A phenylalanine, one residue from the end of the chain, offers a broad nonpolar surface among the charged side chains of this site. It belongs to the target, an L,D-TPase catalytic domain-containing protein from Methylacidiphilum, which presents a set of strands and their flanking loops to a 94-residue helical minibinder. The structures and effects on binding described here are computed, so they are plausible estimates and not measurements.

The target sequence is: MLLKKRLQFLYPCCLIFFLFFQTHGLMAEREKNFQWLRNQTEVQISEIIVSLSEQKIYAYGTNGKLVGASIISSGKENFSTPAGEYQIIEKEKIHYSNLYGYIVDRYGNILRPGSSKERISKKWHFRGAPMPYFLRLTNSGIGFHGGPTTGRPISHGCIRLPMDFAAKLFTNTPIHTRVLVFD

The starting binder is: SFYLPEDMQFLPRAFYKLLKFAKENLKKFGITEETLKNKEKRVKIFKELIEKMYEETGDEELKKGLKTMKEILEEDPDSPVLQILKRVMIKIVE

This is the structural model for those sequences.
Amino acid sequence: MLLKKRLQFLYPCCLIFFLFFQTHGLMAEREKNFQWLRNQTEVQISEIIVSLSEQKIYAYGTNGKLVGASIISSGKENFSTPAGEYQIIEKEKIHYSNLYGYIVDRYGNILRPGSSKERISKKWHFRGAPMPYFLRLTNSGIGFHGGPTTGRPISHGCIRLPMDFAAKLFTNTPIHTRVLVFD
Amino acid sequence: SFYLPEDMQFLPRAFYKLLKFAKENLKKFGITEETLKNKEKRVKIFKELIEKMYEETGDEELKKGLKTMKEILEEDPDSPVLQILKRVMIKIVE
């Protein structure tokens, strides 16, 4: 009986409040895509869980408590981010994609998204997409990074994070941290 | 807006570790597409998985999450979190 009241609170809370605040023009910060919690007894992240079906990430500390959680944007159809067990094998404050980015003109204007494998006009060149706060999962170039994040699988395989969350995750995640990616 | 209440913060880890445990023990717990699609058999499987993990772990935060999942299972076996668990487990055994 008392548990039913708690379960009722679980179902409606986020969507109803989101719509209410959107329609009344309340602060943009209530549309935050992530939550970051600090525990003064534990500061280092020891395990990261990614849910591809939810398009969410959960970071846990050495004491087993949540440190942060966020929406993500993972790989889209035909570029799916592979489920599996990983470790953080490398960290780069900014990485530039060797495969995906933009076709730019000689003046630096972005003409369109593109791949380094495309044949293009000699007057244009490929510019790799910036991948800030890059946390590498695979030698092939899959990892976490800051970037446009919608909660939908729209990337070319990497797991995009809101920029502020990416910065916090980067700072608090050691190399070799365990990462579990679930469908 | 993204917000995970304090009493739910340990739930995602328990959920996903339960999935991992189920994948490693499919045969032991009789986990098949057929048993997962039958509500009575599915509820029994979920209860046995949760209870076995609860017994074996020394991780107090994981125990909190597993206890919460057991309470959800007992109160509303058709809750959204358990429907997601069902769907993901069926994909694992396909």
């Amino acid at each position: 009986m008392l548990l039913k009241k708690r379960l009722q609170f679980l179902y409606p809370c986020c969507l109803i409040f989101f719509l209410f605040f959107q329609t009344h023009g309340l602060m943009a910060e209530r549309e935050k895509n992530f939550q970051w919690l600090r525990n003064q007894t534990e500061v280092q992240i020891s395990e990261i869980i990614v849910s591809l079906s939810e398009q969410k990430i959960y970071a846990y500390g050495t004491n087993g408590k949540l440190v942060g959680a966020s929406i993500i944007s993972s790989g889209k159809e035909n570029f799916s981010t592979p489920a599996g067990e990983y470790q953080i094998i490398e960290k780069e404050k900014i990485h530039y994609s060797n495969l995906y980015g933009y076709i730019v003109d000689r003046y630096g204007n972005i003409l369109r998204p593109g791949s380094s494998k495309e044949r293009i006009s000699k007057k244009w060149h490929f510019r790799g997409a910036p991948m800030p706060y890059f946390l590498r999962l695979t030698n092939s170039g899959i990892g976490f990074h800051g970037g446009p994040t919608t909660g939908r699988p729209i990337s070319h395989g990497c797991i995009r994070l809101p920029m502020d969350f990416a910065a916090k995750l980067f700072t608090n995640t050691p190399i070799h941290t365990r990462v579990l990616v679930f469908d | 807006s993204f917000y995970l209440p304090e009493d739910m913060q340990f739930l995602p880890r328990a959920f996903y570790k339960l999935l991992k445990f189920a994948k490693e023990n499919l045969k032991k717990f009789g986990i098949t597409e057929e048993t997962l699609k039958n509500k009575e058999k599915r509820v029994k499987i979920f209860k046995e998985l949760i209870e076995k993990m609860y017994e074996e772990t020394g991780d107090e935060e994981l125990k909190k999450g597993l206890k919460t999942m057991k309470e959800i299972l007992e109160e509303d076996p058709d809750s959204p979190v358990l429907q997601i668990l069902k769907r993901v487990m069926i994909k694992i055994v396909e």

That phenylalanine is target Phe182. In the starting complex, Tyr16 and Lys20 of the binder's first helix lie against it, while Arg13 of the same helix forms a salt bridge with target Glu47. The binder's N-terminal loop runs along target residues 31 to 35. Each candidate is compared with its parent, the best design up to that point.

## Candidate 1: Glu75Ala

Glu75Ala is predicted to be neutral. In the parent, Glu75 of the binder's fourth helix rests against target Leu7, whereas the shorter alanine makes no lasting contact. A charged side chain is a poor partner for leucine, so there is probably little to lose. The starting design remains the parent.

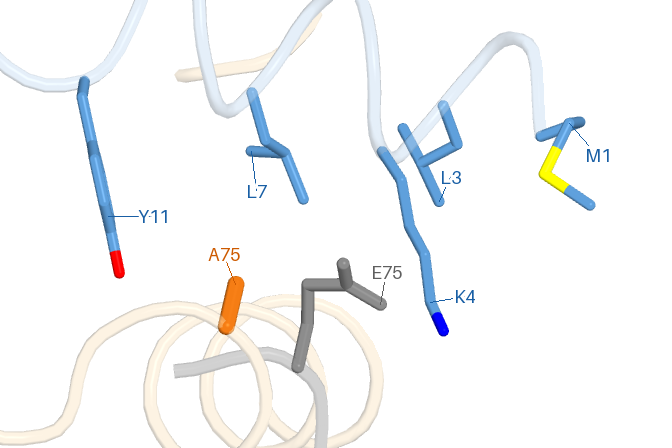
Glu75Ala, with the old side chain in gray, the new one in orange, and target residues including Leu3, Lys4 and Leu7 in blue. The close-ups each come from a single predicted structure, whose polar contacts are dashed; the discussion ignores those that don't recur across predictions.

## Candidate 2: Phe2Lys

With Phe2Lys, the design is far less likely to bind, by the model. Phe2, in the binder's N-terminal loop, makes a main-chain hydrogen bond with the backbone of target Lys32 and nestles among Asn33, Phe34, Gln35, Lys56, Ala69 and Ser70. The lysine variant cannot be placed reliably on the target. A likely reason is that this pocket suits a nonpolar ring and disfavors a positive charge beside target Lys56. Phe2 stays.

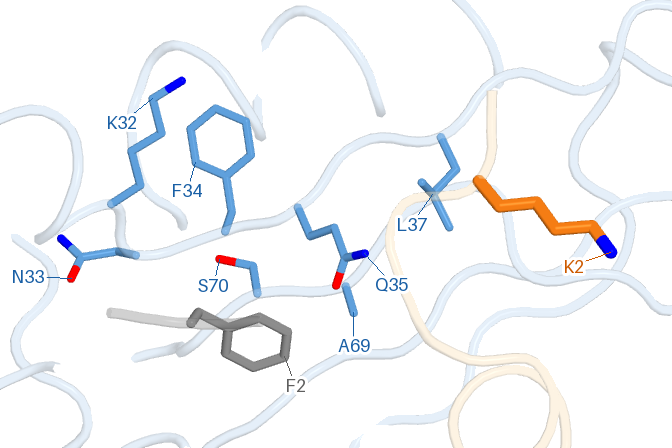
Phe2Lys laid onto the parent's pose, near target Lys32, Phe34, Gln35 and Ala69.

## Candidate 3: Ser1Asp

Ser1Asp comes out level with the parent in the prediction. The binder's first residue lies against target Glu31 as serine, but as aspartate it only grazes Glu29, Arg30 and Lys32, and the pose shifts. Chain ends are often mobile, which may let the new charge avoid its acidic neighbors. The mutation is not kept.

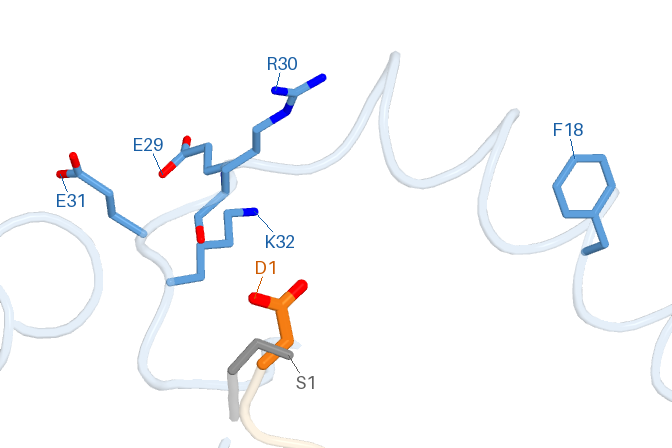
Ser1Asp beside target Glu29, Arg30, Glu31 and Lys32.

## Candidate 4: Val88Asn

For Val88Asn, predicted affinity is higher. Valine at this position in the binder's fifth helix has no stable partner, while asparagine hydrogen-bonds to the backbone of target Asp183. An amide can pair with exposed main-chain groups as valine cannot, which plausibly anchors this helix.

The binder also settles differently. Its Phe2 reaches target Ile71, its Arg13 leaves Ile49, and its Tyr16 trades Ser51 for a hydrogen bond to Arg178 and contact with Leu180. The gain may owe something to this rearrangement. Val88Asn is carried forward in the new parent.

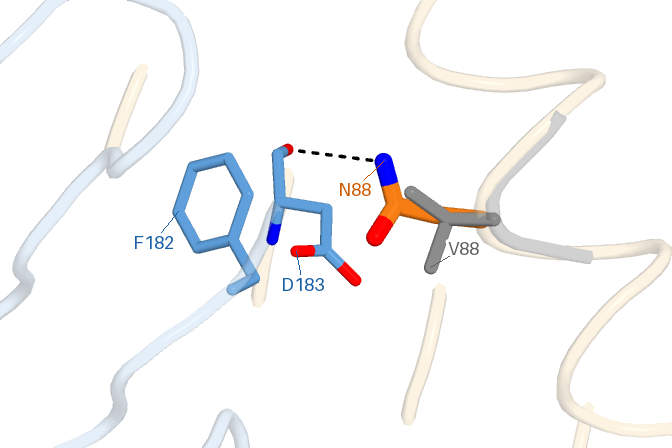
Val88Asn near target Phe182 and Asp183, with the old binder laid onto the new pose.

## Candidate 5: Tyr3Ser/Asn88Leu

Tyr3Ser/Asn88Leu is predicted to be strongly deleterious. In the parent, Tyr3 of the binder's loop only brushes target Gln35, and Asn88 bonds to the backbone of target Asp183. The variant has no dependable modelled pose. A leucine side chain cannot make that hydrogen bond, which makes it a suspect, but losing the tyrosine could also unsettle the loop. The effects cannot be separated, and neither mutation is kept.

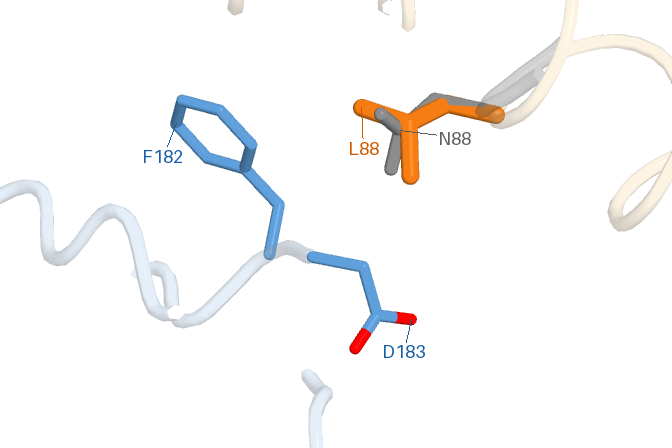
Asn88Leu laid onto the parent's pose, beside target Phe182 and Asp183.

## Candidate 6: Tyr16Phe

Tyr16Phe leaves predicted affinity about the same. Removing the hydroxyl from this first-helix residue costs its hydrogen bond and packing with target Arg178, but the ring still meets Leu180, and binder Asn88 gains contact with target Phe182. The hydroxyl thus appears dispensable here, perhaps because water can replace it as a partner for the arginine. The parent retains Tyr16.

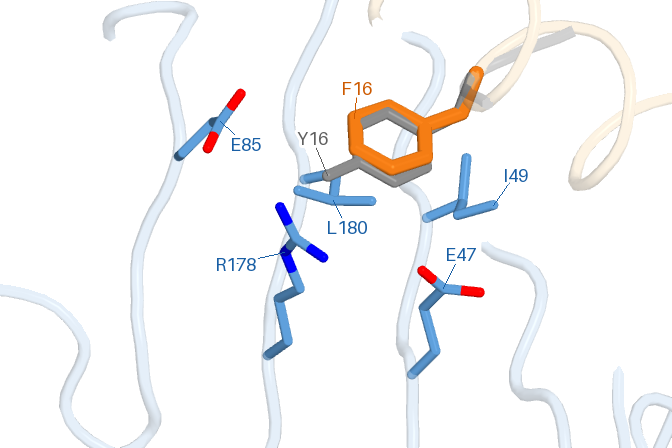
Tyr16Phe among target Ile49, Glu85, Arg178 and Leu180.

## Candidate 7: Glu61Phe/Asn88Asp

Glu61Phe/Asn88Asp comes out far behind in the prediction. In the fourth helix, binder Phe61 keeps the glutamate's contacts with target Gly64 and Lys65 and adds Asn63. Binder Asp88, however, loses the hydrogen bond to target Asp183. The pose shifts, binder Lys91 loses its salt bridge to Asp183, and binder Tyr16 moves from target Arg178 and Leu180 back to Ser51.

Aspartate lacks asparagine's hydrogen-bond donor and may be repelled by Asp183, although a cost from Phe61 cannot be excluded. The parent is unchanged.

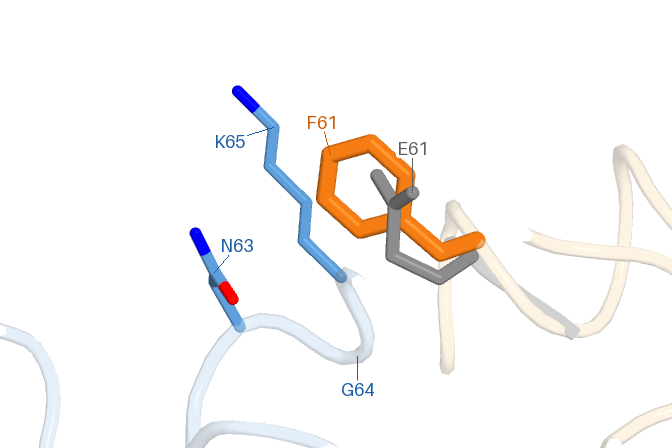
Glu61Phe near target Asn63, Gly64 and Lys65, with the old binder laid onto the new pose.

## Candidate 8: Asn88Tyr

With Asn88Tyr, predicted affinity is much lower. The tyrosine still hydrogen-bonds to the backbone of target Asp183 and also leans on Phe182. Yet the pose shifts, and binder Leu4 and Gln9 lose their backbone hydrogen bonds to target Gln35 and Tyr60, respectively. Leu4 also slides from target Tyr58 to Leu66. Making room for the large ring seems to disturb other parts of the interface, so good local contacts can mislead. Asn88 stays.

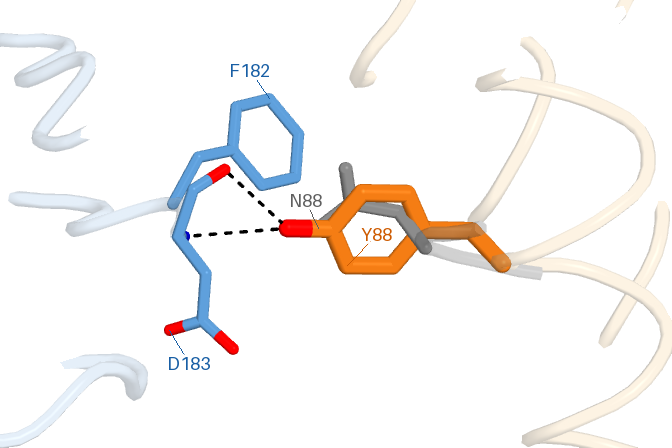
Asn88Tyr beside target Phe182 and Asp183.

## Candidate 9: Leu4Gly

Leu4Gly makes the design much less likely to bind, by the model. Leu4, in the binder's loop, lies against target Tyr58 and makes a backbone hydrogen bond to Gln35. With glycine, the prediction settles on no trustworthy arrangement. Glycine could form the same bond, so the loss more probably reflects the missing hydrophobic side chain and a more flexible loop. The mutation is dropped.

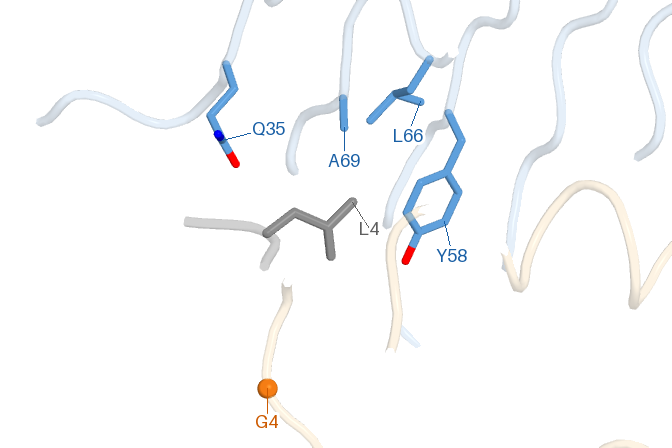
Leu4Gly laid onto the parent's pose, near target Gln35, Tyr58, Leu66 and Ala69.

## Candidate 10: Phe10Gln

Phe10Gln is predicted to be beneficial. The phenylalanine in the binder's first helix hardly reaches target Tyr60, whereas glutamine hydrogen-bonds to the backbone of Gly64 in a target loop. Binder Lys17 also no longer sits close to the like charge of target Arg178. As at position 88, an amide that pairs with the target's main chain seems more useful than an underused hydrophobic group. Phe10Gln joins Val88Asn in the parent.

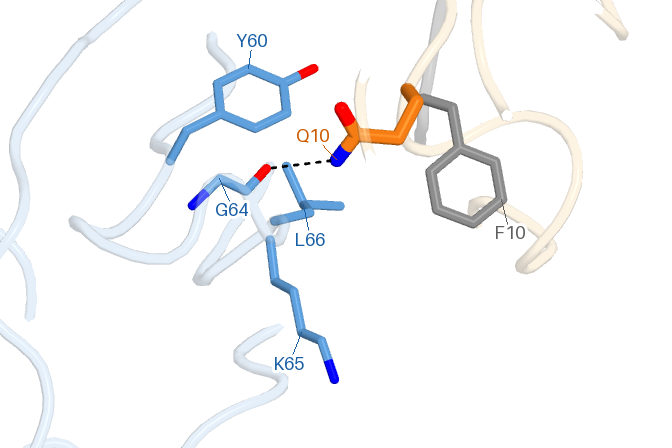
Phe10Gln near target Tyr60, Gly64, Lys65 and Leu66, with the old binder laid onto the new pose.

## Candidate 11: Glu75Trp

Glu75Trp falls far behind the parent in the prediction. Binder Glu75 now rests on target Leu3, and the tryptophan that replaces it merely skims Lys4. These contacts do not explain so large a loss, particularly as alanine gave up contact here with no predicted penalty. Glu75 is retained.

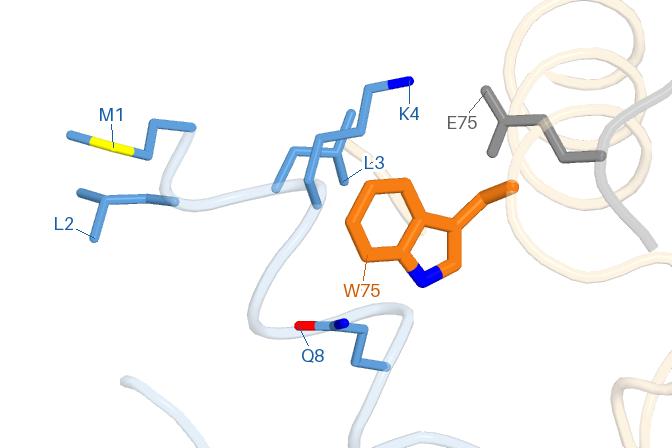
Glu75Trp beside target Met1, Leu2, Leu3 and Lys4.

## Candidate 12: Met8Ile

With Met8Ile, the design is about as likely to bind as its parent, by the model. Met8 in the binder's first helix touches target Arg6, while the shorter, branched isoleucine has no consistent partner. Elsewhere, binder Leu19 comes to meet target Phe182. Either the methionine contact matters little or the new one offsets it. The parent keeps Met8.

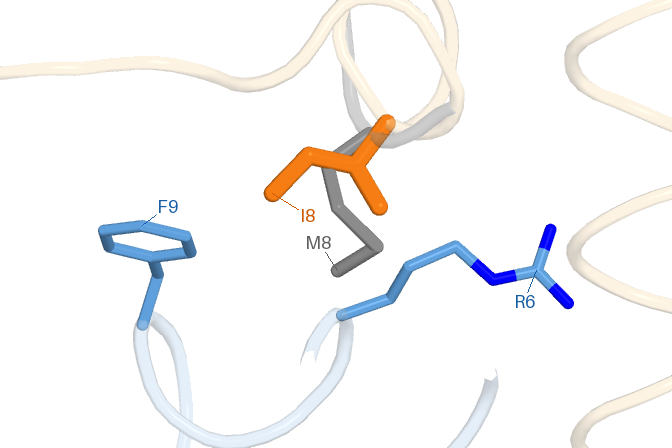
Met8Ile near target Arg6 and Phe9.

## Candidate 13: Glu75Arg

The charge reversal Glu75Arg is predicted to be neutral. The arginine gives up the glutamate's contact with target Leu3 and finds no steady replacement. Since acidic, basic and small residues all fare similarly, charge at binder position 75 appears unimportant, and the predicted penalty for tryptophan looks particular to that side chain. The parent stays as it is.

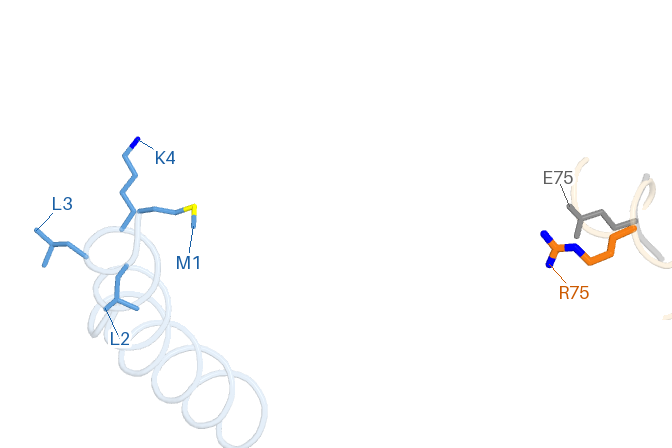
Glu75Arg beside target Met1, Leu2, Leu3 and Lys4.

## Candidate 14: Phe15Ile/Lys17Tyr

Phe15Ile/Lys17Tyr comes out ahead in the prediction. Both positions lie in the binder's first helix. Ile15 preserves the phenylalanine's contact with target Phe182. Where Lys17 scarcely met target Glu47, Tyr17 lies against it and hydrogen-bonds to both Glu47 and Arg178. In addition, binder Tyr16 gains contact with target Glu85, and binder Ile84 with target Glu54 and Phe182.

A tyrosine hydroxyl can both donate and accept hydrogen bonds, so it should suit neighboring opposite charges, one of which would repel lysine. Neither mutation is tested alone, however, so the credit belongs to the pair. Both pass into the parent.

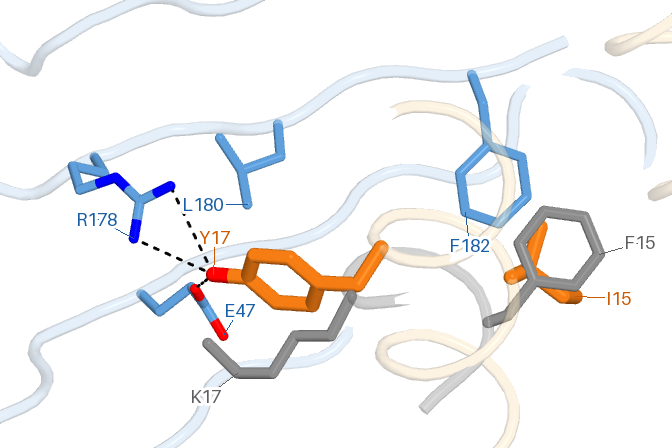
Phe15Ile/Lys17Tyr with target Glu47, Arg178, Leu180 and Phe182.

## Candidate 15: Phe2Pro/Asn88Ser

For Phe2Pro/Asn88Ser, predicted affinity is essentially unchanged. Binder Pro2 stays against target Asn33, Phe34, Ala69 and Ser70, but loses the backbone hydrogen bond with Lys32 and the phenylalanine's other contacts. Binder Ser88 keeps the hydrogen bond to the backbone of target Asp183, without the asparagine's packing against Phe182 and Asp183.

Binder Ser1 gains a backbone hydrogen bond to target Lys56. Binder Glu61 and Ile84 lose packing with target Lys65 and Phe182, respectively, and binder Arg87 loses its hydrogen bond to target Ser53. A compact nonpolar ring and a small polar group may each preserve what is essential, though opposing effects could also cancel. The pair is not adopted.

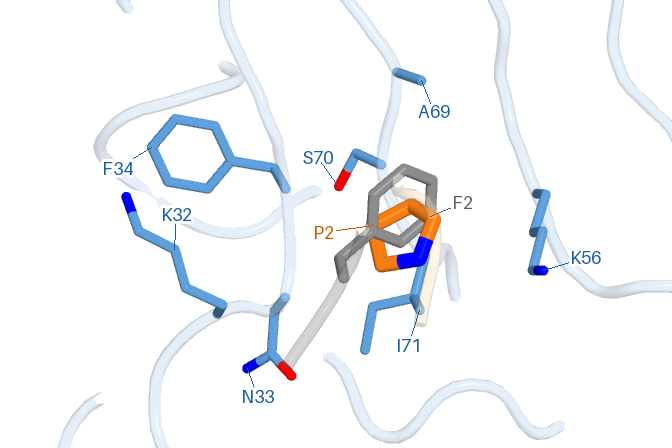
Phe2Pro among target Lys32, Asn33, Phe34, Lys56, Ala69 and Ser70.

## Candidate 16: Ser1Asp/Arg13Ile

Ser1Asp/Arg13Ile is predicted to be highly deleterious. Binder residue 1 has only glancing contacts around target Glu31 in either form. In the first helix, Arg13 forms a salt bridge with target Glu47 and lies along Ile49 and Tyr60, of which isoleucine retains only Tyr60. Binder Phe2 also leaves target Ile71, and binder Tyr16 loses packing with target Glu85 and Phe182.

Ser1Asp alone is neutral in the prediction, albeit on an earlier parent, so Arg13Ile is the likelier cause. Isoleucine has neither the reach nor the charge to engage Glu47. Both mutations are discarded.

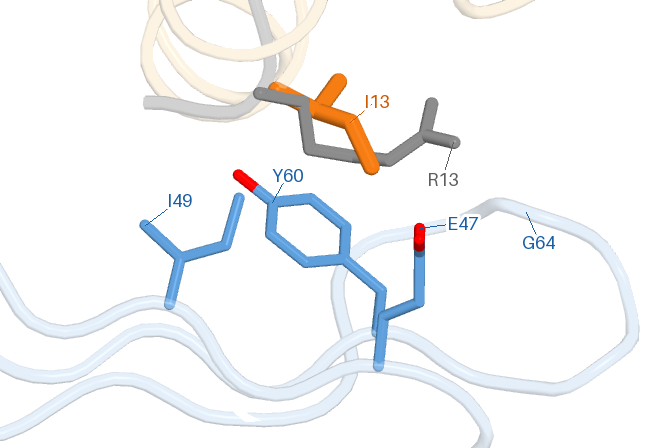
Arg13Ile near target Glu47, Ile49 and Tyr60.

## The resulting design

The best design overall is candidate 14, which carries Phe10Gln/Phe15Ile/Lys17Tyr/Val88Asn. It comes out far ahead of the start in the prediction, and its interface is modelled with confidence.

Its sequence is: SFYLPEDMQQLPRAIYYLLKFAKENLKKFGITEETLKNKEKRVKIFKELIEKMYEETGDEELKKGLKTMKEILEEDPDSPVLQILKRNMIKIVE

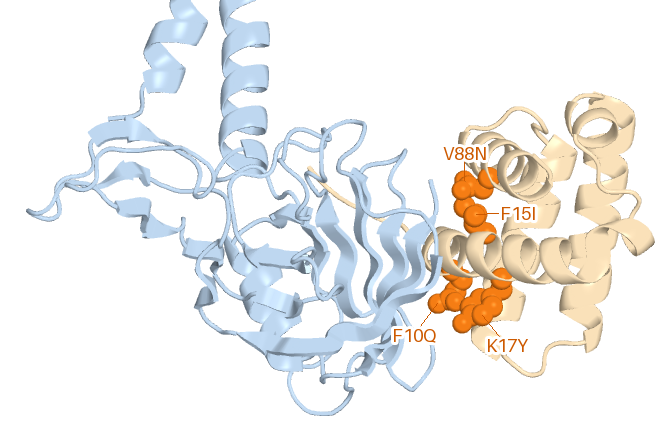
The whole final complex, with the target in pale blue, the binder in pale orange, and side chains that differ from the start as orange spheres.

## What the target wants

In the binder's N-terminal loop, the predictions favor nonpolar anchors: phenylalanine at position 2, or possibly proline, against target Phe34 and Ala69, and leucine at position 4 against target Tyr58. Along the first helix they favor glutamine at 10 for the backbone of target Gly64, arginine at 13 for Glu47, and an aromatic ring at 16 over Leu180. Isoleucine at 15 and tyrosine at 17 are favored together, the first on target Phe182 and the second linking Glu47 and Arg178. At position 88, they prefer a small, uncharged hydrogen-bonding side chain for the backbone of target Asp183, with asparagine best supported and serine tolerated alongside Pro2.

The predictions disfavor lysine at binder position 2, glycine at 4, tyrosine at 88 and tryptophan at the otherwise tolerant position 75. On the less direct evidence of paired mutations, they also argue against isoleucine at 13 and against leucine or aspartate at 88.